Side-chain replacements in an antibody Fv modelled against a polyketide cyclase family protein

The target was a polyketide cyclase/dehydrase/lipid transport protein from Barrientosiimonas humi.

Target sequence: MAPVRVVREVEADVQRLWQVVTDWPRHGDIVPLTEVVSDGSQVVGITGLGPLRFRDPMALRDMVPPEGDRPGSVRLEKQGAVLGGWAEIEVSALGPGRSRLVFTEEIWPRPDAVGKRLGAVATPLTRLFVRLLVDGLVRGAQDPPR

Starting Fv, with heavy (H:) and light (L:) chains each numbered sequentially: VH: QVQLVQSGAEVKKPGSSVKVSCKASGGNFSRLVISWVRQAPGQGLEWMGWISLILEKVNYAQKFQGRVIITADESSNTAYMELNSLKSEDTAVYYCAKLPLGFYYSEKDRPSADESIWGQGTMVTVSS VL: DIVLTQTPLSLPVSLGDQASISCRSSQSVYYNSYGYRFHWYLQKPGQSPKLLIYKVSNRASGVPDRFSGSGSGTDFTLKISRVEAEDLGVYFCSQEDFYSRVTFGAGTKLELK

Predicted complex (target, then binder):
Amino acid sequence: MAPVRVVREVEADVQRLWQVVTDWPRHGDIVPLTEVVSDGSQVVGITGLGPLRFRDPMALRDMVPPEGDRPGSVRLEKQGAVLGGWAEIEVSALGPGRSRLVFTEEIWPRPDAVGKRLGAVATPLTRLFVRLLVDGLVRGAQDPPR
Amino acid sequence: QVQLVQSGAEVKKPGSSVKVSCKASGGNFSRLVISWVRQAPGQGLEWMGWISLILEKVNYAQKFQGRVIITADESSNTAYMELNSLKSEDTAVYYCAKLPLGFYYSEKDRPSADESIWGQGTMVTVSS
Amino acid sequence: DIVLTQTPLSLPVSLGDQASISCRSSQSVYYNSYGYRFHWYLQKPGQSPKLLIYKVSNRASGVPDRFSGSGSGTDFTLKISRVEAEDLGVYFCSQEDFYSRVTFGAGTKLELK
Repeated sequence: MAPVRVVREVEADVQRLWQVVTDWPRHGDIVPLTEVVSDGSQVVGITGLGPLRFRDPMALRDMVPPEGDRPGSVRLEKQGAVLGGWAEIEVSALGPGRSRLVFTEEIWPRPDAVGKRLGAVATPLTRLFVRLLVDGLVRGAQDPPR
Repeated sequence: QVQLVQSGAEVKKPGSSVKVSCKASGGNFSRLVISWVRQAPGQGLEWMGWISLILEKVNYAQKFQGRVIITADESSNTAYMELNSLKSEDTAVYYCAKLPLGFYYSEKDRPSADESIWGQGTMVTVSS
Repeated sequence: DIVLTQTPLSLPVSLGDQASISCRSSQSVYYNSYGYRFHWYLQKPGQSPKLLIYKVSNRASGVPDRFSGSGSGTDFTLKISRVEAEDLGVYFCSQEDFYSRVTFGAGTKLELK
């Protein structure tokens, strides 16, 4: 499988960047036809229109906020019946008001045995959506709070 | 604005069950997280659990696990709390409430996520 | 489960006094994107509780500026700069854990001397 990795240098403090990228409902504001809800232990994406919506539940794993020189990181693991895969987010300080975002994601359709083999074919589409999401998060971190 | 209206007072015998209803009006019921909180006479507040339709999840306080059942009916915009095996110490006012939890869906919805709305309360008296 | 310890449990005052209520949590819970989910409620006699302060220091709609909240980690404080008759009642702190389960403090009764 070929995970998609997107890296951005961000004109924001690492703590602000972390706050924005872990504000899970914001991900739904960026991704079309998607809402995102979280209770602190899971993140649920809901994609589609009306009765043609599917759930994309993800478990939060290994969440470590940034502290001093230590990067912040979190892993999300897909747990639903439609999509398999995972995402990892890492933020690190580059100096005053500057930070780095690393977003890595691999997605495949279930069942896993077939879907993982097809994942590499879908990589360009996955990269497009990851870039869309990352650029939206970067803008949110660089803009003043509304 | 969301409003929560609860069912009326009940008098119950020990060992029985009670089911209190909480009808929501205004807002989008499927996006609400409804908590149940009780208050014994002269005592403090005790959180019992919440239900979220979007998360398809019910979360119970440890103390009430196994005795309380929280459900919701989306077609009637009504949440329910059923407490089983009642004892005299279960005599209390039972509230349904929207509490400020981390459930919001967009930046423009963030202020409503930090609001709190309480039902009027339902007195449940358990007496032998 | 998180335990919230309020002090004092009873706070007799004269109108115009300053008042300070403390709430100590048994566990520090910080949500990276949300901060501390720590709140204060006021319950007046015969009424449902009402939100007073949310997320440590933010006043709810309609709450006068004589109310202020502060704190971090495990220690949180509610202050009233000049107590008025409408401020009398029971104050509760609350906090959620990492699984969005809620705990309330035992309450502090603000009452006239």

Every structure and binding outcome described here was computed rather than measured.

The first candidate changed H: tyrosine 104 to asparagine and L: tyrosine 99 to phenylalanine, and it underperformed the starting design in silico. H:Tyr104, in CDR-H3, had hydrogen-bonded to target Asp23 and rested against Pro25, whereas L:Tyr99 only grazed target Asp39 and Ser41. No reliable complex emerged. Asparagine may have been too short to replace the ring, but the two effects could not be separated.

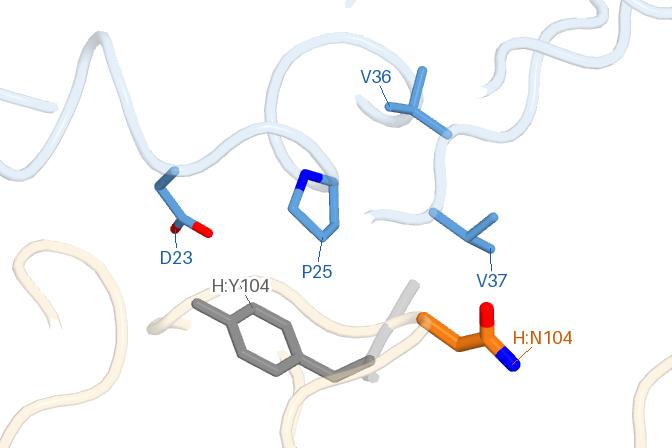
H: tyrosine 104 to asparagine near target Asp23 and Pro25, with the old side chain gray, the new one orange and the target blue. Dashes in these pictures mark polar contacts in a single prediction; only those that persist from model to model count as bonds in the text.

Changing H: arginine 31 to phenylalanine and H: tyrosine 104 to leucine was predicted to be harmless. In CDR-H1, a salt bridge to target Glu35 gave way to packing against the same residue. H:Leu104 lay against target Asp39 instead of Asp23 and Pro25, and H:Ile54 reached target Ile46. New packing perhaps offset the lost polar bonds. The starting sequence remained the working design.

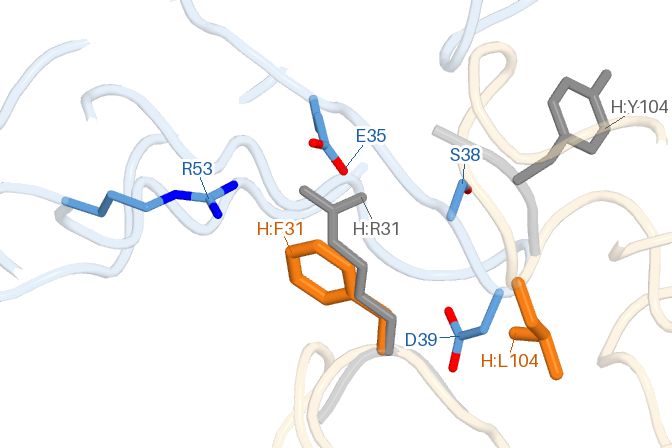
H: arginine 31 to phenylalanine and H: tyrosine 104 to leucine near target Glu35 and Asp39, with the old binder laid onto the new pose.

With H: arginine 31 to serine and L: asparagine 32 to phenylalanine, predicted binding was much weaker. Serine offered neither charge nor bulk to target Glu35, and a large ring replaced a small CDR-L1 amide at the edge of target Trp18 and Gln19. Without a dependable model, either could have been responsible.

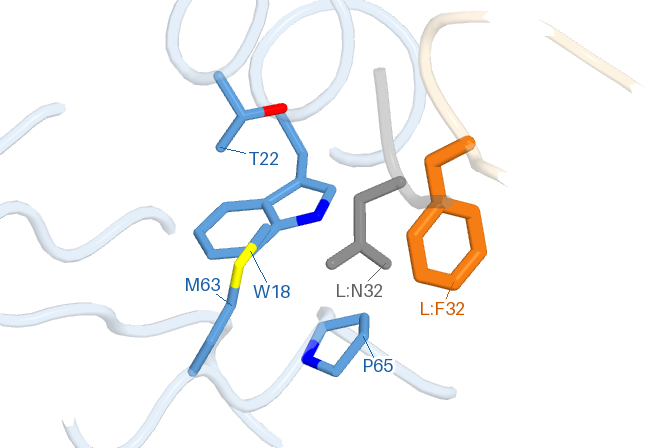
L: asparagine 32 to phenylalanine near target Trp18 and Thr22.

The next candidate carried H: serine 106 to histidine and L: serine 100 to glutamine, and predicted affinity fell. Both serines had made only glancing contact, H:Ser106 with target Pro25 and Asp29, and L:Ser100 with target Asp39. Larger side chains may have lacked room, although their placement was uncertain.

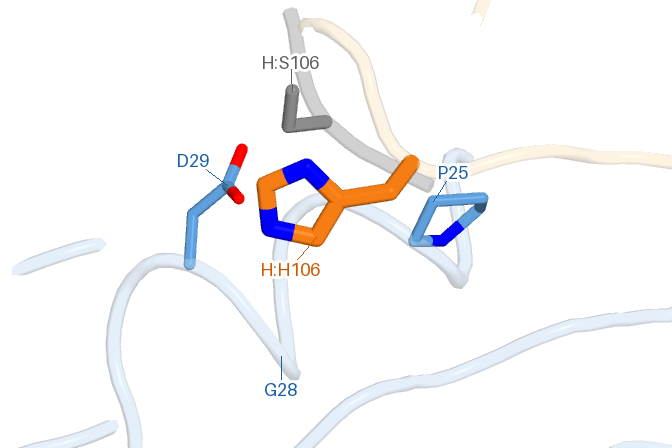
H: serine 106 to histidine near target Pro25 and Asp29.

Together, H: tyrosine 104 to phenylalanine and H: tyrosine 105 to isoleucine were predicted to improve binding. Lacking the hydroxyl, H:Phe104 left target Asp23 and settled against Ser38, forming a backbone-to-backbone hydrogen bond with that strand residue. H:Ile105 only brushed target Pro25, where the tyrosine had packed against Val37, and H:Ile54 gained contact with target Ile46. The loop may have fitted the strand better. Both replacements entered the working design.

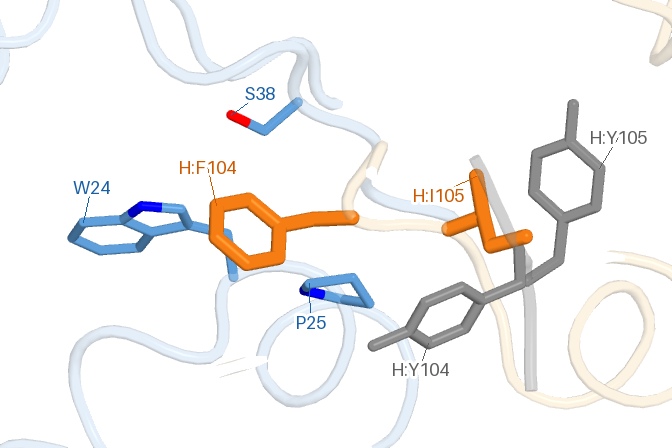
H: tyrosine 104 to phenylalanine and H: tyrosine 105 to isoleucine near target Pro25 and Ser38, with the old binder laid onto the new pose.

On its own, H: phenylalanine 103 to proline was predicted to be harmful. Proline still touched target Asp39, and CDR-H3 gained backbone hydrogen bonds nearby, but H:Leu55 lost target Ser38 and H:Arg31 approached the like-charged target Arg53. The smaller, rigid residue may have shifted the fit unfavorably.

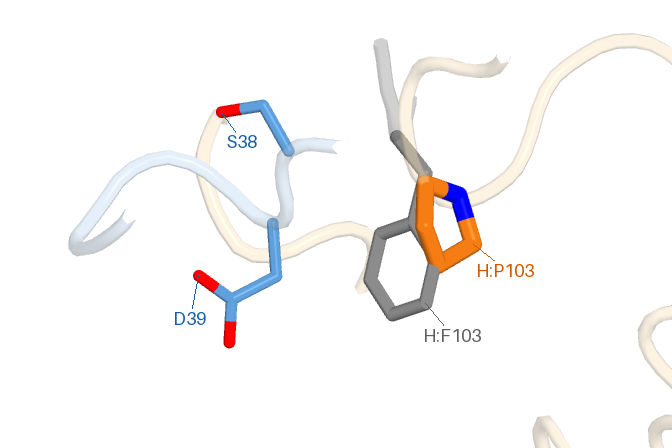
H: phenylalanine 103 to proline near target Ser38 and Asp39.

Changing H: phenylalanine 103 to lysine was predicted to impair binding severely. Although lysine could in principle pair with target Asp39, no credible complex was obtained. The position seemed to depend on the ring's broad packing surface, for which an opposite charge was no substitute.

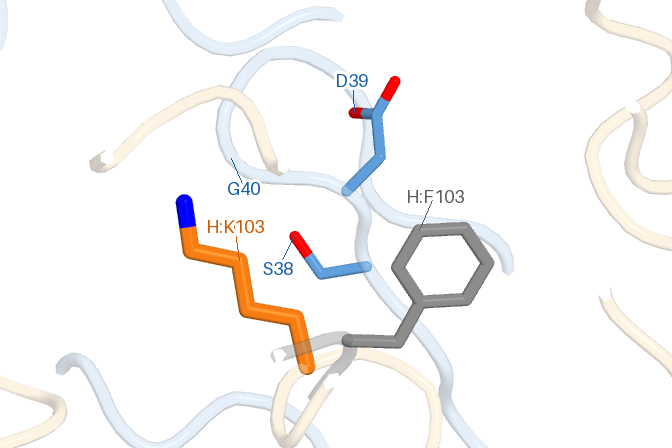
H: phenylalanine 103 to lysine near target Asp39 and Gly40.

A candidate combining H: arginine 31 to histidine with L: serine 100 to arginine underperformed in silico. It removed the arginine that paired with target Glu35 and put a long cation in CDR-L3 beside target Asp39. The binding arrangement was unresolved, leaving the cause open.

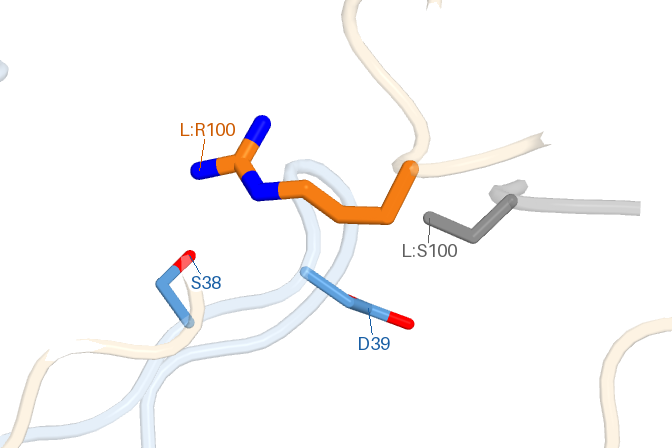
L: serine 100 to arginine near target Ser38 and Asp39.

Predicted binding was weaker after changing H: phenylalanine 103 to isoleucine and L: tyrosine 99 to asparagine. Isoleucine still packed against target Asp39, but L:Asn99 did not maintain the tyrosine's contact with target Ser41. Losing either aromatic surface beside this target loop could have accounted for the decline.

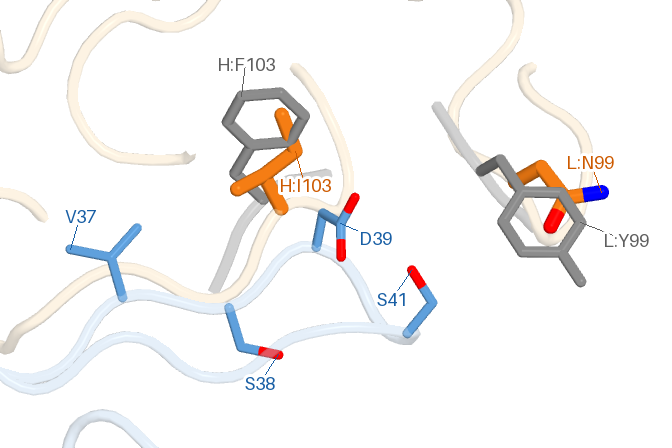
H: phenylalanine 103 to isoleucine and L: tyrosine 99 to asparagine near target Asp39 and Ser41.

Pairing H: glutamate 56 to aspartate with H: phenylalanine 104 to histidine lowered predicted affinity. H:Glu56, in CDR-H2, had packed against target Arg55 and formed a salt bridge with it. Aspartate, equally charged but one carbon shorter, scarcely reached it. Meanwhile, H:His104 lay against target Pro25 and gave up the packing and backbone bond at Ser38. Either loss was a plausible cause.

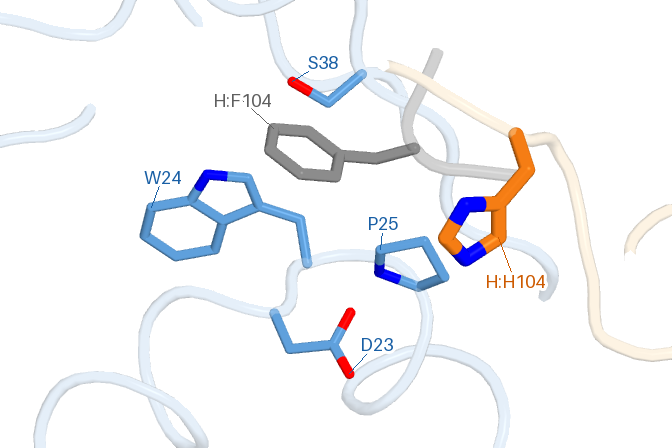
H: phenylalanine 104 to histidine near target Pro25 and Ser38.

The replacements H: leucine 55 to phenylalanine and H: serine 106 to aspartate were predicted to be very harmful. H:Leu55 had nestled against target Val37, Ser38 and Asp39, and H:Ser106 had hydrogen-bonded to target Glu35. No trustworthy structure resulted, but the ring may have crowded a snug site, and aspartate would be expected to repel the glutamate.

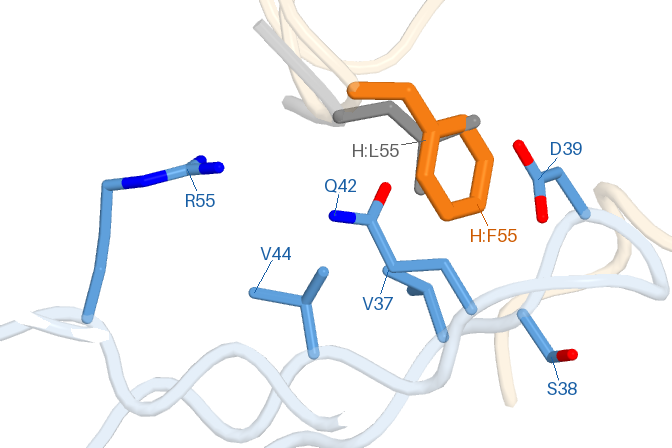
H: leucine 55 to phenylalanine near target Val37, Ser38 and Asp39.

With H: arginine 31 to glutamate and H: lysine 57 to threonine, predicted affinity fell sharply. The original residues had formed salt bridges with target Glu35 and Asp39, respectively. One replacement reversed a charge and the other removed one, probably spoiling the match to this acidic stretch, though the complex could not be modelled with confidence.

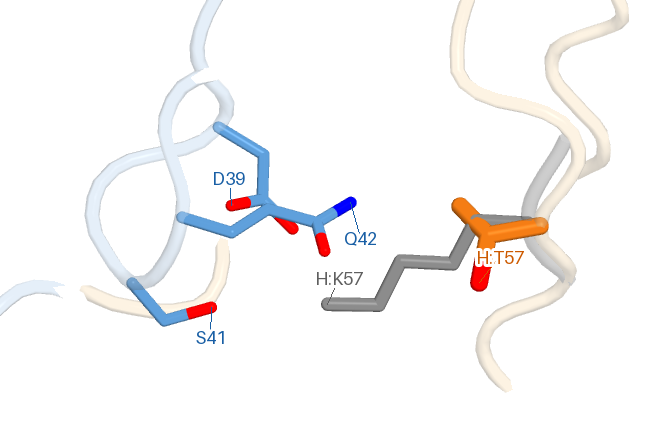
H: lysine 57 to threonine near target Asp39, with the variant laid onto the earlier pose.

The candidate with H: phenylalanine 104 to tyrosine and L: arginine 37 to proline greatly outperformed the working design in silico. The restored tyrosine left target Ser38, hydrogen-bonded to Asp23 and Arg146, and packed against Asp23 and Pro25. Its hydroxyl, able both to donate and to accept, suited these oppositely charged partners. H:Ile105 now held the backbone bond to target Ser38, and L:Phe98 gained contact with target Ser41. Neither residue at L:37 contacted the target steadily, but proline may have helped by shaping CDR-L1. Both replacements were carried forward, their separate contributions unknown.

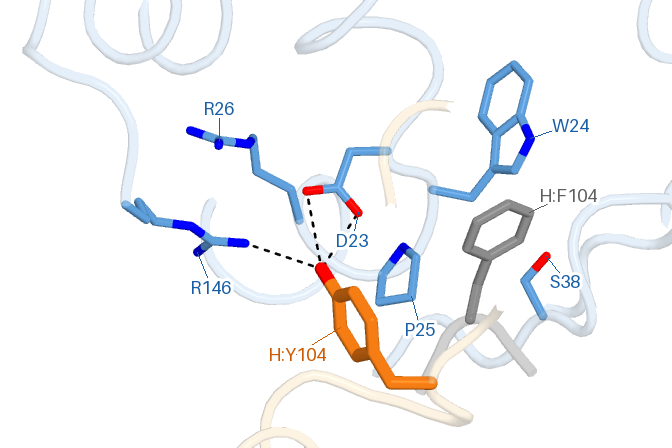
H: phenylalanine 104 to tyrosine near target Asp23, Pro25 and Arg146.

The single replacement H: arginine 110 to serine was predicted to impair binding. Serine relieved a like-charge approach to target Arg146 but lost the salt bridge to Asp23. Hydrogen bonds from H:Tyr104 to target Asp23, H:Ile105 to Ser38 and H:Ser106 to Glu35 also disappeared. Despite new bonds elsewhere, this suggested that the arginine helped hold CDR-H3 in register.

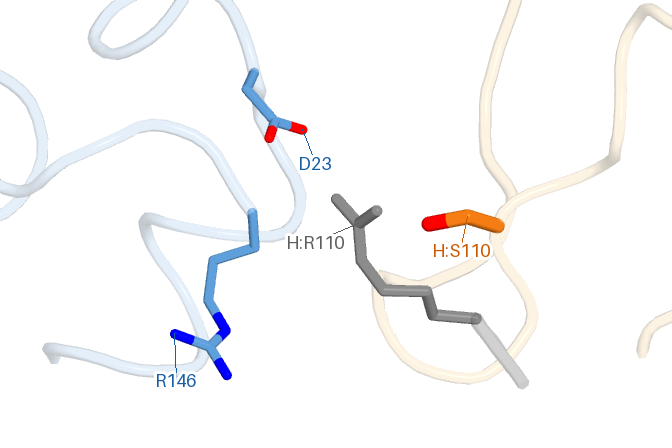
H: arginine 110 to serine near target Asp23 and Arg146.

Predicted binding was far weaker with H: isoleucine 105 to aspartate and L: phenylalanine 98 to leucine. H:Ile105 had packed against target Val37, and L:Phe98 against target Ser41 and Met63. A carboxylate would suit the nonpolar valine poorly, and leucine offered less surface than the ring. No convincing complex was available to distinguish these explanations.

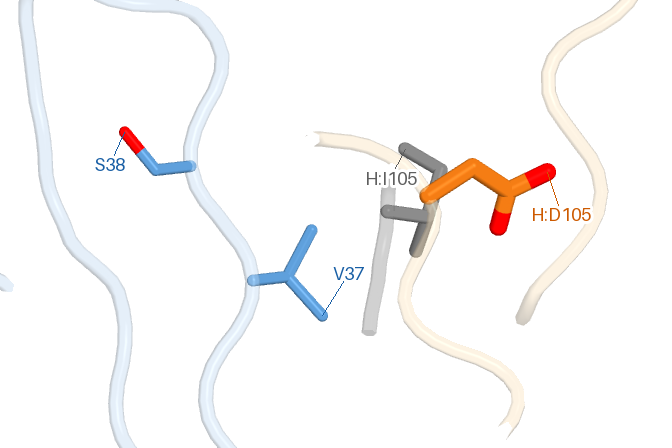
H: isoleucine 105 to aspartate near target Val37 and Ser38.

Tested alone, H: arginine 31 to histidine was predicted to be helpful and joined the working design. Histidine only skimmed target Glu35, forfeiting the salt bridge, while L:Asn32 gained a hydrogen bond to the backbone of target Thr22. The local contacts did not explain the gain. The result cast suspicion on L:Arg100 in the earlier pairing, although the surrounding sequence had since changed.

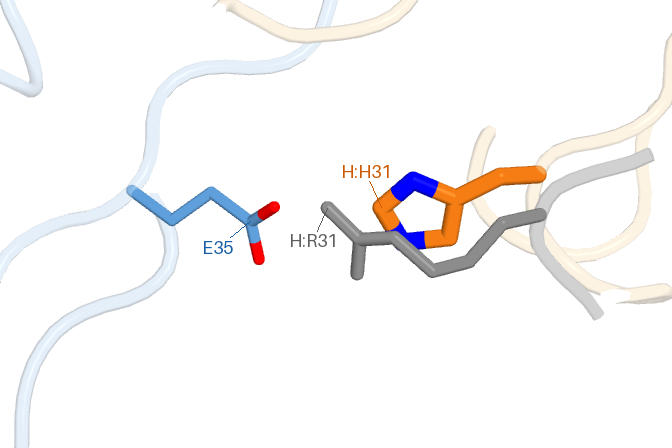
H: arginine 31 to histidine near target Glu35.

This candidate was the best overall, with far stronger predicted binding than the start and a confidently modelled interface. It differed from the start at H:His31, H:Ile105 and L:Pro37.

Final sequence: VH: QVQLVQSGAEVKKPGSSVKVSCKASGGNFSHLVISWVRQAPGQGLEWMGWISLILEKVNYAQKFQGRVIITADESSNTAYMELNSLKSEDTAVYYCAKLPLGFYISEKDRPSADESIWGQGTMVTVSS VL: DIVLTQTPLSLPVSLGDQASISCRSSQSVYYNSYGYPFHWYLQKPGQSPKLLIYKVSNRASGVPDRFSGSGSGTDFTLKISRVEAEDLGVYFCSQEDFYSRVTFGAGTKLELK

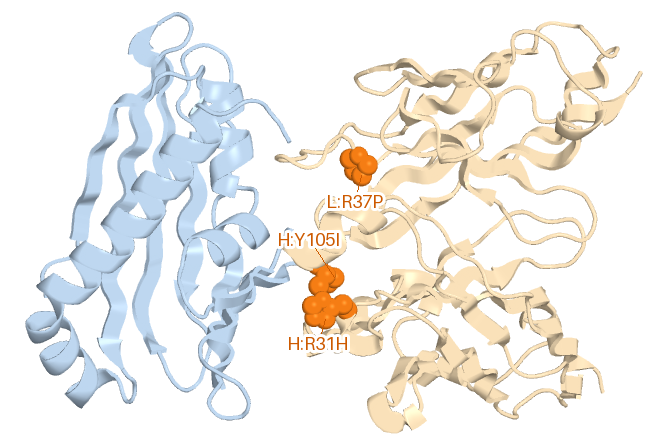
The final complex, with the target pale blue, the binder pale orange and side chains that differ from the start as orange spheres.

The predictions favored nonpolar packing around target Val37, Ser38 and Asp39, supplied by aliphatic H:Ile54, H:Leu55 and H:Ile105 and aromatic H:Phe103. Charged partners flanked this core: H:Lys57 for target Asp39, the long acid H:Glu56 for Arg55, and H:Arg110 for Asp23. In the best design, H:Tyr104 linked target Asp23 and Arg146, H:Glu107 paired with Arg146, and CDR-L1 hydrogen-bonded to the target helix at Trp18, Gln19 and Thr22. The salt bridge to target Glu35 appeared dispensable, with histidine preferred to arginine at H:31.

The clearest things to avoid were proline or lysine at H:103 and serine at H:110. On the less certain evidence of paired replacements, the predictions also disfavored acids at H:31, H:105 and H:106, extra bulk at H:55, L:32 and L:100, and shorter side chains at H:56 and H:57.